An arginine on one of the target's helices stood out at this site, engaged by the antibody through a salt bridge, a hydrogen bond and an aromatic ring. The target was polyhydroxyalkanoic acid synthase from Myxococcia, or possibly one domain of it, and the binder was an antibody Fv. All structures and effects came from computation, with none measured by experiment.

Target sequence: MADIVLNRTHAFPLDIAKAKMARMVESFKNKNPGFVDNVSWAEDGCSAAATGKMFDSRFKVSESTFGVEVDLKGFAAKLAKGMAQSRLERTVAEEFPV

Starting Fv: VH: QVQLQESGPGLVAPSQSLSITCTVSGFSLDDFFINWVRQPPGKGLEWLGMILNDGTTLYNSALKSRLSISKDNSKSQVFLKMNSLHTDDTARYYCARLELTIIDYWGQGTTLTVSS VL: DIVLTQSPASLSASVGETVTITCRASGNVDYIGAWYQQKQGKSPQLLVYYADNLADGVPSRFSGSGSGTQYSLKINSLQPEDFGSYYCQHLDGSTFTFGGGTKLEIK

Structure prediction before any mutation:
């Protein structure tokens, strides 16, 4: 089971939901240069993986759902889990309000 | 602009208690951990403790019995308290922001002198 | 608790030389270290994070490397403004630890 799992339903058109996910992934990458080693996108833009030395993450969006999973690597990264989860919850709530 | 600024009493007598306030700006205490670090004159850095974004505290085991860290997120302030001061506690005291596992910003520090 | 041993404790070098400072952890660590620079009378500043990433504004003559229990900071073409103290750092479990420091003096 991933260390952090967030799922939301949404009512946006898929193209809008994909743009929201892309904004979230780009913001995640830009916030702390050096923590993200790689970002890869599926051809349809409906899923992405962002990985680094301290984490692996997987973003997915569908016509009605958004999901993200994060695995934290190493003991020190797991200490920071609460901070990472709080930040991710806030970002998700801004882009995909309930 | 991320900023941290320490404010303390400057001079304190032995056996008294220390209270230092760290005031932060440019970020939320909900999103970051805050460390306390001290540096005695001419010596290296010594970690004192940290407060996590959820209020959980961790302390240097050698000093744990004398330390208390707390915060007030609404005032953007973090507090360090240390009891039973000795002259060996004379040092510059820093608060510093922890981004995950590294300190990315330091305050200017405030000097505490413990002397009669 | 993990102990970080920095070598050398002090170092004198001339402008233009290349110097290397090492940090050894007493046990294997999950986190690859950070390096801080402290100029005399100033607060420490982040120099290198996650072993080999330069902090914003840090000149490219600085580089970090290492894994497991050994980490290094290298300064190519040493400049007068590089003198000061350097500290490695590790966070393991509930312990935040600094190395003992390396004082770099410019001849």
């Amino acid at each position: 089971m991933a260390d952090i799992v967030l799922n939301r339903t949404h009512a946006f058109p898929l193209d809008i939901a994909k743009a929201k996910m892309a904004r979230m992934v780009e913001s995640f990458k830009n916030k702390n240069p050096g923590f993200v080693d790689n970002v890869s996108w599926a051809e349809d833009g409906c899923s992405a993986a962002a990985t680094g030395k301290m984490f692996d993450s997987r973003f997915k969006v569908s016509e009605s759902t958004f999901g993200v999973e994060v695995d934290l690597k190493g003991f020190a990264a797991k200490l920071a889990k609460g901070m990472a989860q709080s930040r991710l919850e806030r970002t998700v709530a801004e882009e995909f309000p309930v | 602009q991320v900023q941290l600024q320490e404010s303390g009493p400057g001079l304190v007598a032995p056996s008294q208690s220390l209270s230092i306030t760290c005031t932060v700006s440019g970020f939320s205490l909900d999103d970051f951990f805050i460390n306390w670090v001290r540096q005695p004159p001419g010596k290296g850095l010594e970690w004192l403790g940290m407060i996590l974004n959820d209020g959980t505290t961790l302390y240097n085991s050698a000093l744990k019995s004398r330390l208390s860290i707390s915060k007030d997120n609404s005032k953007s302030q973090v507090f360090l308290k240390m009891n039973s001061l000795h002259t060996d506690d004379t040092a510059r005291y820093y608060c510093a922001r922890l981004e995950l596992t590294i300190i990315d910003y330091w305050g200017q520090g405030t000097t505490l002198t413990v002397s009669s | 608790d993990i102990v970080l041993t920095q070598s050398p404790a002090s170092l004198s070098a001339s402008v233009g030389e290349t110097v290397t400072i090492t940090c050894r952890a007493s046990g294997n660590v999950d986190y690859i270290g950070a390096w801080y620079q402290q100029k005399q009378g100033k607060s420490p500043q982040l120099l290198v994070y996650y072993a080999d990433n330069l902090a914003d504004g840090v000149p490219s003559r600085f580089s970090g490397s290492g894994s497991g229990t050994q980490y290094s900071l290298k300064i190519n073409s040493l400049q007068p403004e590089d003198f000061g103290s350097y500290y490695c750092q590790h966070l393991d479990g509930s312990t935040f630890t600094f190395g003992g420091g390396t004082k770099l003096e410019i001849k």

Numbering runs sequentially along each chain. That arginine, Arg87, met heavy-chain Asp31, Phe32 and Glu99, while the light chain lay toward the target's Gly34, Met54 and Phe75. Each candidate was made from, and compared with, the best design so far, called the reference.

## Candidate 1

Changing light-chain Tyr31 to Met and Gly93 to Asp was computed to be neutral. Met31 rested against the target's Lys53 and Met54, where tyrosine had held no steady contact, and Asp93 only grazed target Phe75. The added contact brought no net gain, and the starting design remained the reference.

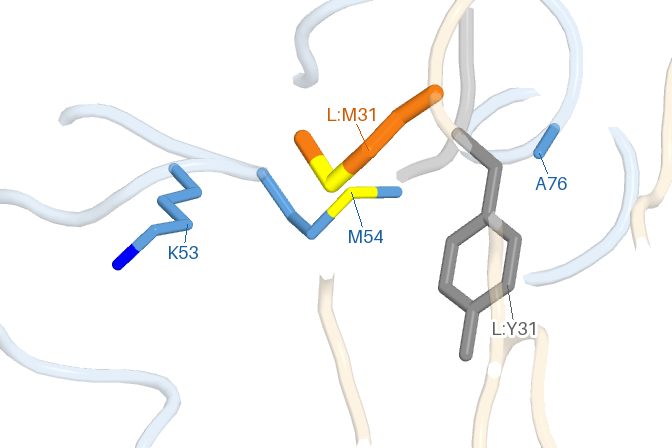
Light-chain Tyr31 to Met near target Lys53, Met54 and Ala76, with the old side chain gray, the new one orange and the target's residues blue. Dashes in these pictures mark polar contacts in a single prediction; the text follows the consensus of the predictions, so the two can differ.

## Candidate 2

Light-chain Tyr50 to Gln with Asn53 to Asp was computed to be unfavorable. Tyr50 had lain against the target's Lys53 and Met54, and Asn53 against target Gly34. The new complex could not be placed reliably, so losing the ring's broad surface was only one possible cause.

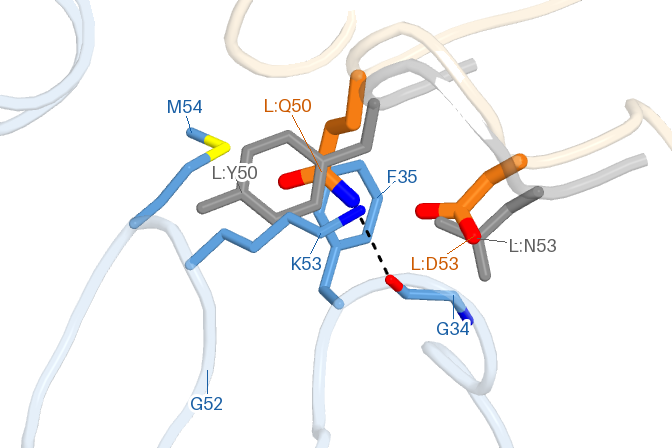
Light-chain Tyr50 to Gln and Asn53 to Asp near target Gly34, Lys53 and Met54.

## Candidate 3

For heavy-chain Ile102 to Gln with light-chain Gly93 to Tyr, the computed effect was negligible. Neither residue at position 102 touched the target steadily. Tyr93 settled against target Phe75, which glycine had only brushed, but the pair was not kept.

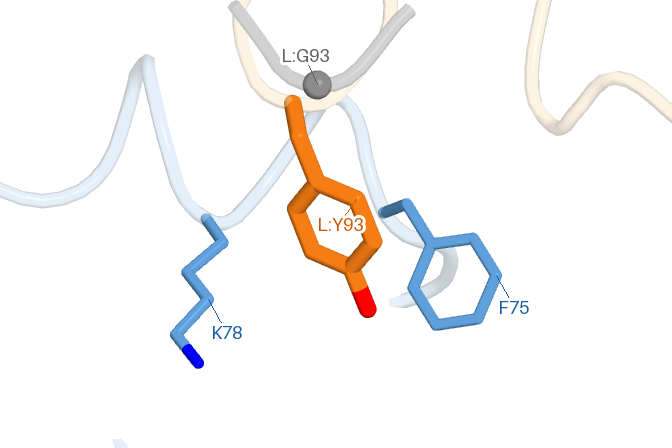
Light-chain Gly93 to Tyr near target Phe75 and Lys78.

## Candidate 4

On its own, light-chain Gly93 to Tyr was also computed to be neutral. The ring again met target Phe75, and heavy-chain Phe33 picked up target Leu79. Position 93 thus seemed to have room for an aromatic side chain without needing one.

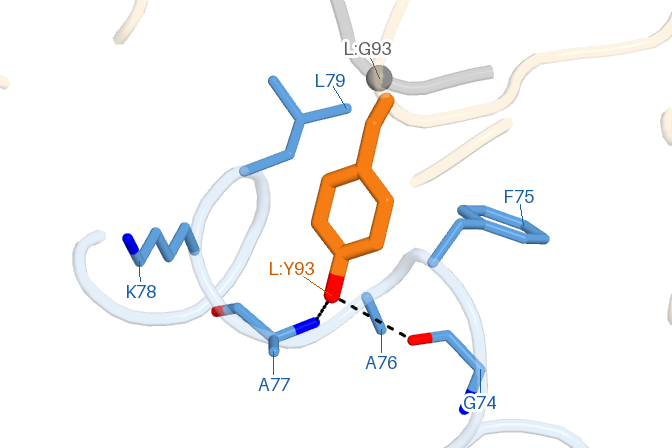
Light-chain Gly93 to Tyr near target Phe75, Lys78 and Leu79.

## Candidate 5

Heavy-chain Phe33 to Asn and light-chain Asp30 to Tyr together made little computed difference. Asn33 gave up the ring's packing against target Ala80 and Met83. Tyr30 lost the hydrogen bond to the backbone of target Phe75 and leaned on target Lys73 and Gly74. New contacts nearby, including heavy-chain Phe32 with target Met83, may have offset these losses.

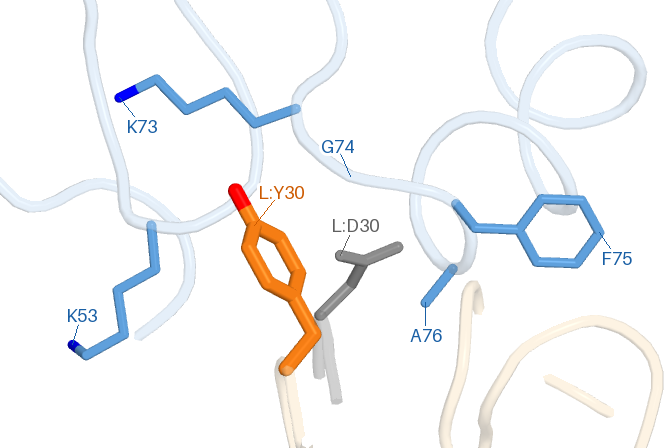
Light-chain Asp30 to Tyr near target Lys73, Gly74 and Phe75.

## Candidate 6

Changing heavy-chain Asp30 to Phe and light-chain Asp30 to Trp was computed to be unfavorable. The heavy-chain aspartate had made no steady contact, while the light-chain one had bonded to the backbone of target Phe75. No trustworthy pose emerged. Since the tyrosine candidate had tolerated losing that bond, the bulk of tryptophan or the heavy-chain change seemed a likelier cause.

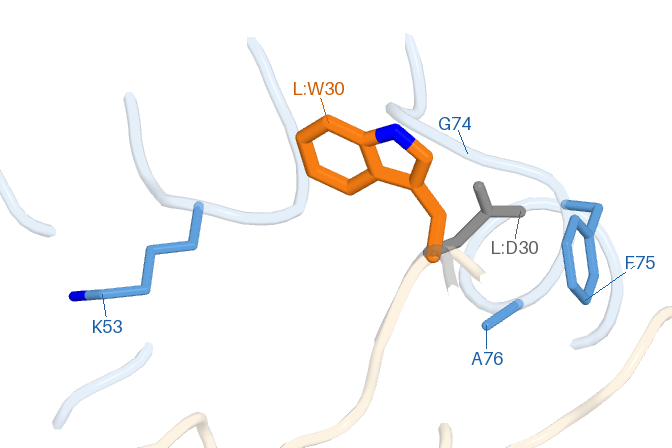
Light-chain Asp30 to Trp near target Gly74, Phe75 and Ala76.

## Candidate 7

Heavy-chain Phe33 to Tyr with Leu100 to Trp was computed to be favorable. Tyr33 kept the packing against target Ala80 and Met83, added target Leu79, and hydrogen-bonded to the backbone of target Leu79 and Gly82. Trp100 extended leucine's contact with target Phe35 to Met83 and Ala84. Heavy-chain Asn53 also gained a bond to the backbone of target Gly82.

Aromatic rings suit such a nonpolar helix face, and a hydroxyl can reach backbone left accessible around a glycine. Both changes entered the reference, with their separate shares unresolved.

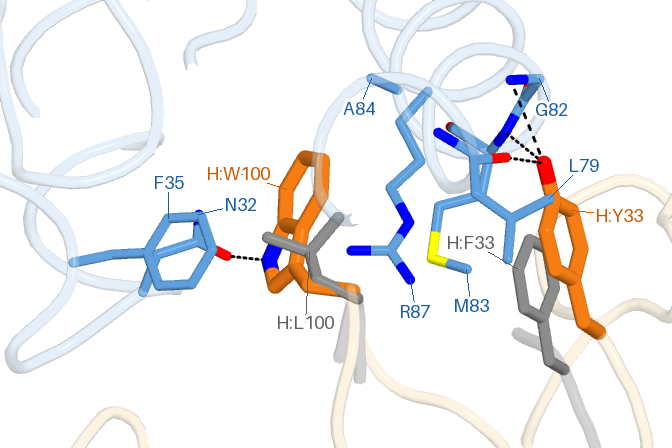
Heavy-chain Phe33 to Tyr and Leu100 to Trp among target Phe35, Leu79, Gly82, Met83 and Ala84.

## Candidate 8

Returning heavy-chain Trp100 to Leu while changing Thr101 to Val was computed to be about neutral. Leucine held target Phe35 but lost Met83 and Ala84, and valine met target Met54 and Ala76 just as threonine had. This suggested that heavy-chain Tyr33 supplied much of the preceding gain, unless valine compensated for the smaller side chain. The reference kept Trp100 and Thr101.

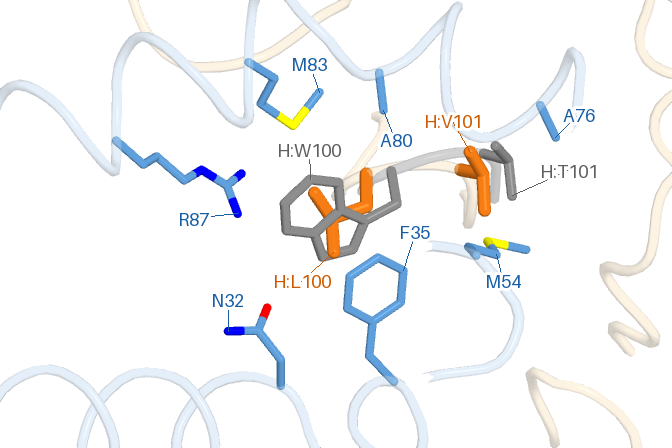
Heavy-chain Trp100 to Leu and Thr101 to Val near target Phe35, Met54, Ala76 and Met83.

## Candidate 9

Light-chain Tyr31 to Asn with Leu91 to Gln left the computed result essentially unchanged. Tyr31, which touched target Met54 in this reference, gave way to an asparagine that only skimmed target Lys53. Gln91 kept target Ala76 but lost Leu79. Neither lost contact appeared essential.

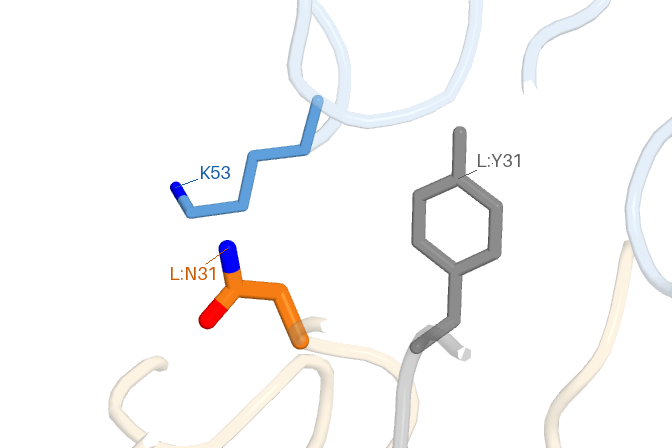
Light-chain Tyr31 to Asn near target Lys53, with the old binder laid onto the new pose.

## Candidate 10

The combination of heavy-chain Glu99 to Arg and light-chain Tyr31 to Leu was computed to be neutral. Arg99 replaced the salt bridge to target Arg87 with a nearby like charge, but hydrogen-bonded to target Asn32 and the backbone of target Lys31. Those bonds may have paid for the repulsion. Leu31 hardly reached target Met54, and neither change was retained.

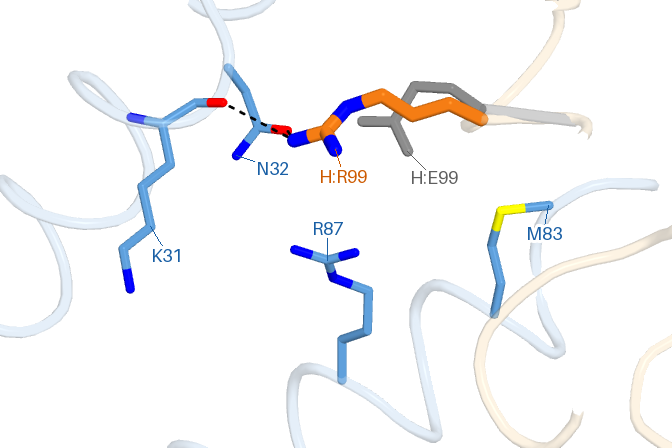
Heavy-chain Glu99 to Arg near target Lys31, Asn32 and Arg87.

## Candidate 11

Heavy-chain Asp31 to Tyr with Glu99 to Pro was computed to be strongly unfavorable. Asp31 had bonded to target Ser86 and paired with target Arg90, while Glu99 had paired with target Arg87. The pose was too uncertain to read. Removing both acids may have been costly, or proline, which restricts the backbone, may have distorted the CDR-H3 loop.

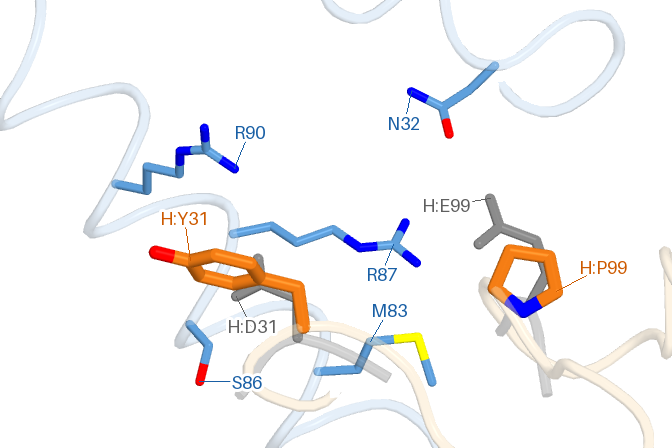
Heavy-chain Asp31 to Tyr and Glu99 to Pro near target Ser86, Arg87 and Arg90.

## Candidate 12

Paired with light-chain Tyr31 to Ser, heavy-chain Asp31 to Tyr was computed to be favorable. The new tyrosine gave up the salt bridge to target Arg90, lay across target Ser86, Arg87 and Arg90, and made a backbone hydrogen bond with Arg87. Arginine's flat charged group and long stem both offer good surfaces for a ring. Light-chain Ser31 lost target Met54 and only brushed Ala76, while light-chain Ile32 gained target Lys53.

Both changes were carried forward. The contacts pointed to the tyrosine, though it was never tested alone, and the previous loss now seemed to involve proline.

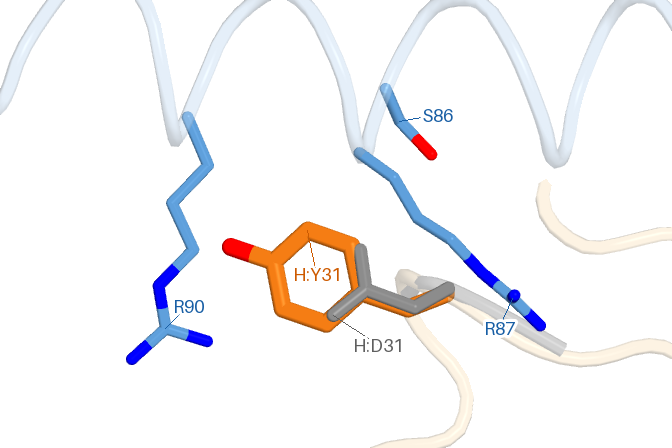
Heavy-chain Asp31 to Tyr near target Ser86, Arg87 and Arg90.

## Candidate 13

The single change of heavy-chain Glu99 to Asp was computed to be favorable. The salt bridge to target Arg87 persisted, and neighboring heavy-chain Trp100 gained target Phe28. A shorter, less flexible acid plausibly held the same partner while letting the tryptophan settle further in. This candidate became the reference.

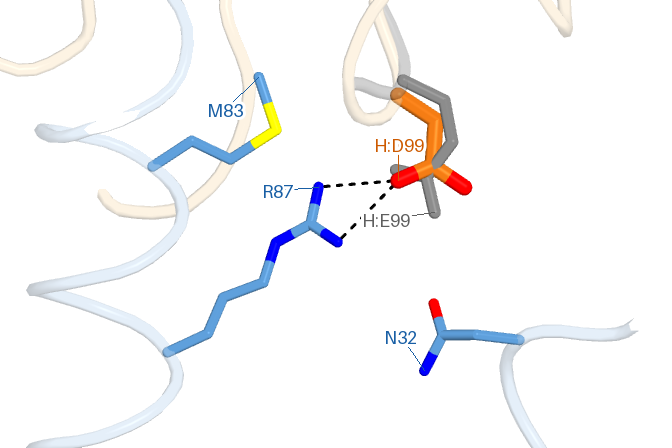
Heavy-chain Glu99 to Asp near target Asn32, Met83 and Arg87.

## Candidate 14

Light-chain Tyr49 to Leu, a framework change, had no clear computed effect. Tyrosine had rested on target Pro33 and hydrogen-bonded to its backbone, whereas leucine scarcely reached it. That bond seemed dispensable, although heavy-chain Trp100 gained target Met83 and may have compensated. Tyr49 stayed.

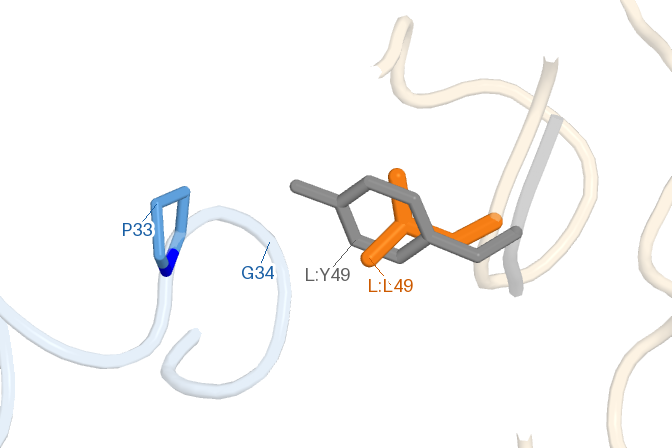
Light-chain Tyr49 to Leu near target Pro33 and Gly34.

## Candidate 15

Changing heavy-chain Tyr31 to Lys and light-chain Leu91 to Phe was computed to be highly unfavorable. Tyr31 had covered target Ser86, Arg87 and Arg90, and Leu91 had touched target Ala76 and Leu79. Without a dependable pose, the cause stayed open. Lysine may have been repelled by the arginines, or phenylalanine may have crowded the helix.

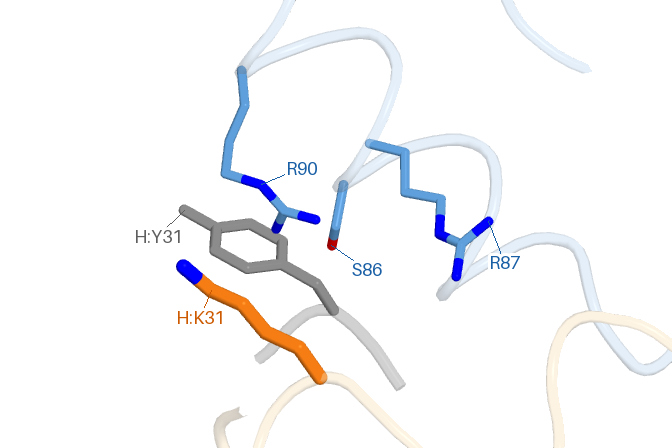
Heavy-chain Tyr31 to Lys near target Ser86, Arg87 and Arg90.

## Candidate 16

Light-chain Ile32 to Tyr was computed to be neutral. The ring kept isoleucine's contact with target Met54 and added target Lys53. As with light-chain Met31 earlier, covering more of this patch earned nothing, and the reference stood.

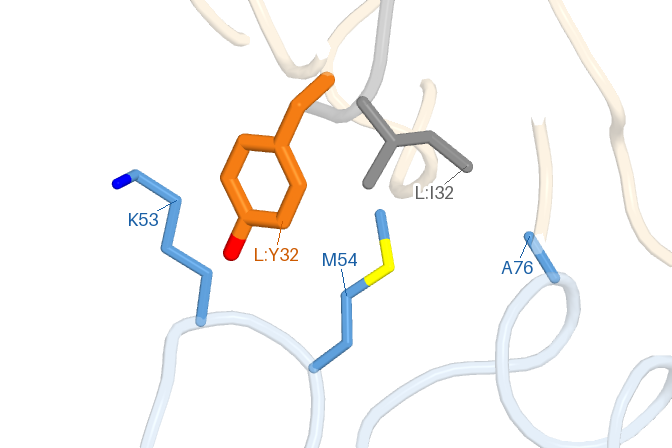
Light-chain Ile32 to Tyr near target Lys53, Met54 and Ala76.

## Candidate 17

Heavy-chain Trp100 to Gln was computed to be strongly unfavorable. Tryptophan had nestled among target Phe28, Phe35 and Ala84 and hydrogen-bonded to target Asn32, while glutamine kept only Phe35. Leucine had been tolerated with that same contact in an earlier background, so the likely cost was placing a polar amide in a hydrophobic pocket.

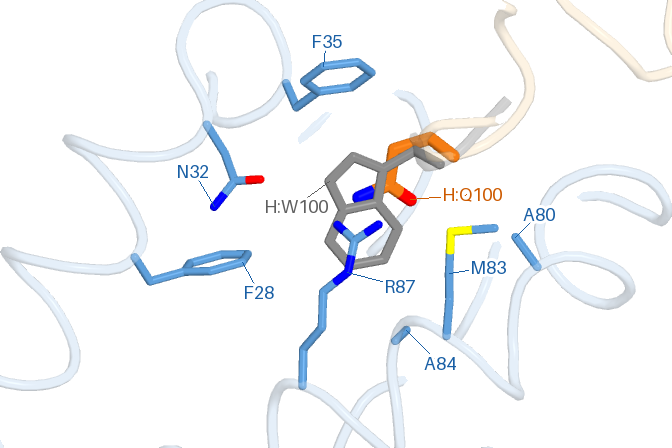
Heavy-chain Trp100 to Gln among target Phe28, Asn32, Phe35 and Ala84.

## The resulting design

Candidate 13 was the best overall, computed to be far more favorable than the start, with a confidently predicted interface. It carried heavy-chain Asp31 to Tyr, Phe33 to Tyr, Glu99 to Asp and Leu100 to Trp, plus light-chain Tyr31 to Ser.

Final Fv: VH: QVQLQESGPGLVAPSQSLSITCTVSGFSLDYFYINWVRQPPGKGLEWLGMILNDGTTLYNSALKSRLSISKDNSKSQVFLKMNSLHTDDTARYYCARLDWTIIDYWGQGTTLTVSS VL: DIVLTQSPASLSASVGETVTITCRASGNVDSIGAWYQQKQGKSPQLLVYYADNLADGVPSRFSGSGSGTQYSLKINSLQPEDFGSYYCQHLDGSTFTFGGGTKLEIK

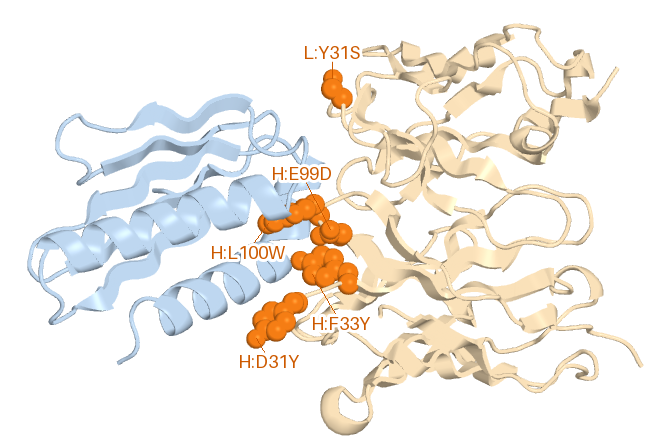
The whole final complex, with the target pale blue, the binder pale orange and side chains that differ from the start as orange spheres.

The predictions favored a heavy chain fitted along the target's helix from Leu79 to Arg90. They favored tyrosine at heavy-chain position 33, for both packing and backbone hydrogen bonds, and probably at position 31, across the arginines. Heavy-chain position 99 did best with a short acid facing target Arg87. Heavy-chain position 100 called for a hydrophobic side chain beside target Phe35, with tryptophan reaching furthest.

The light chain appeared more permissive, and extra contact with target Lys53, Met54 or Phe75 brought no predicted benefit. The clearest thing to avoid was a polar side chain such as glutamine at heavy-chain position 100. With less certainty, because each came with another change, the predictions also disfavored heavy-chain Pro99, Lys31 and Phe30, and light-chain Trp30, Gln50, Asp53 and Phe91.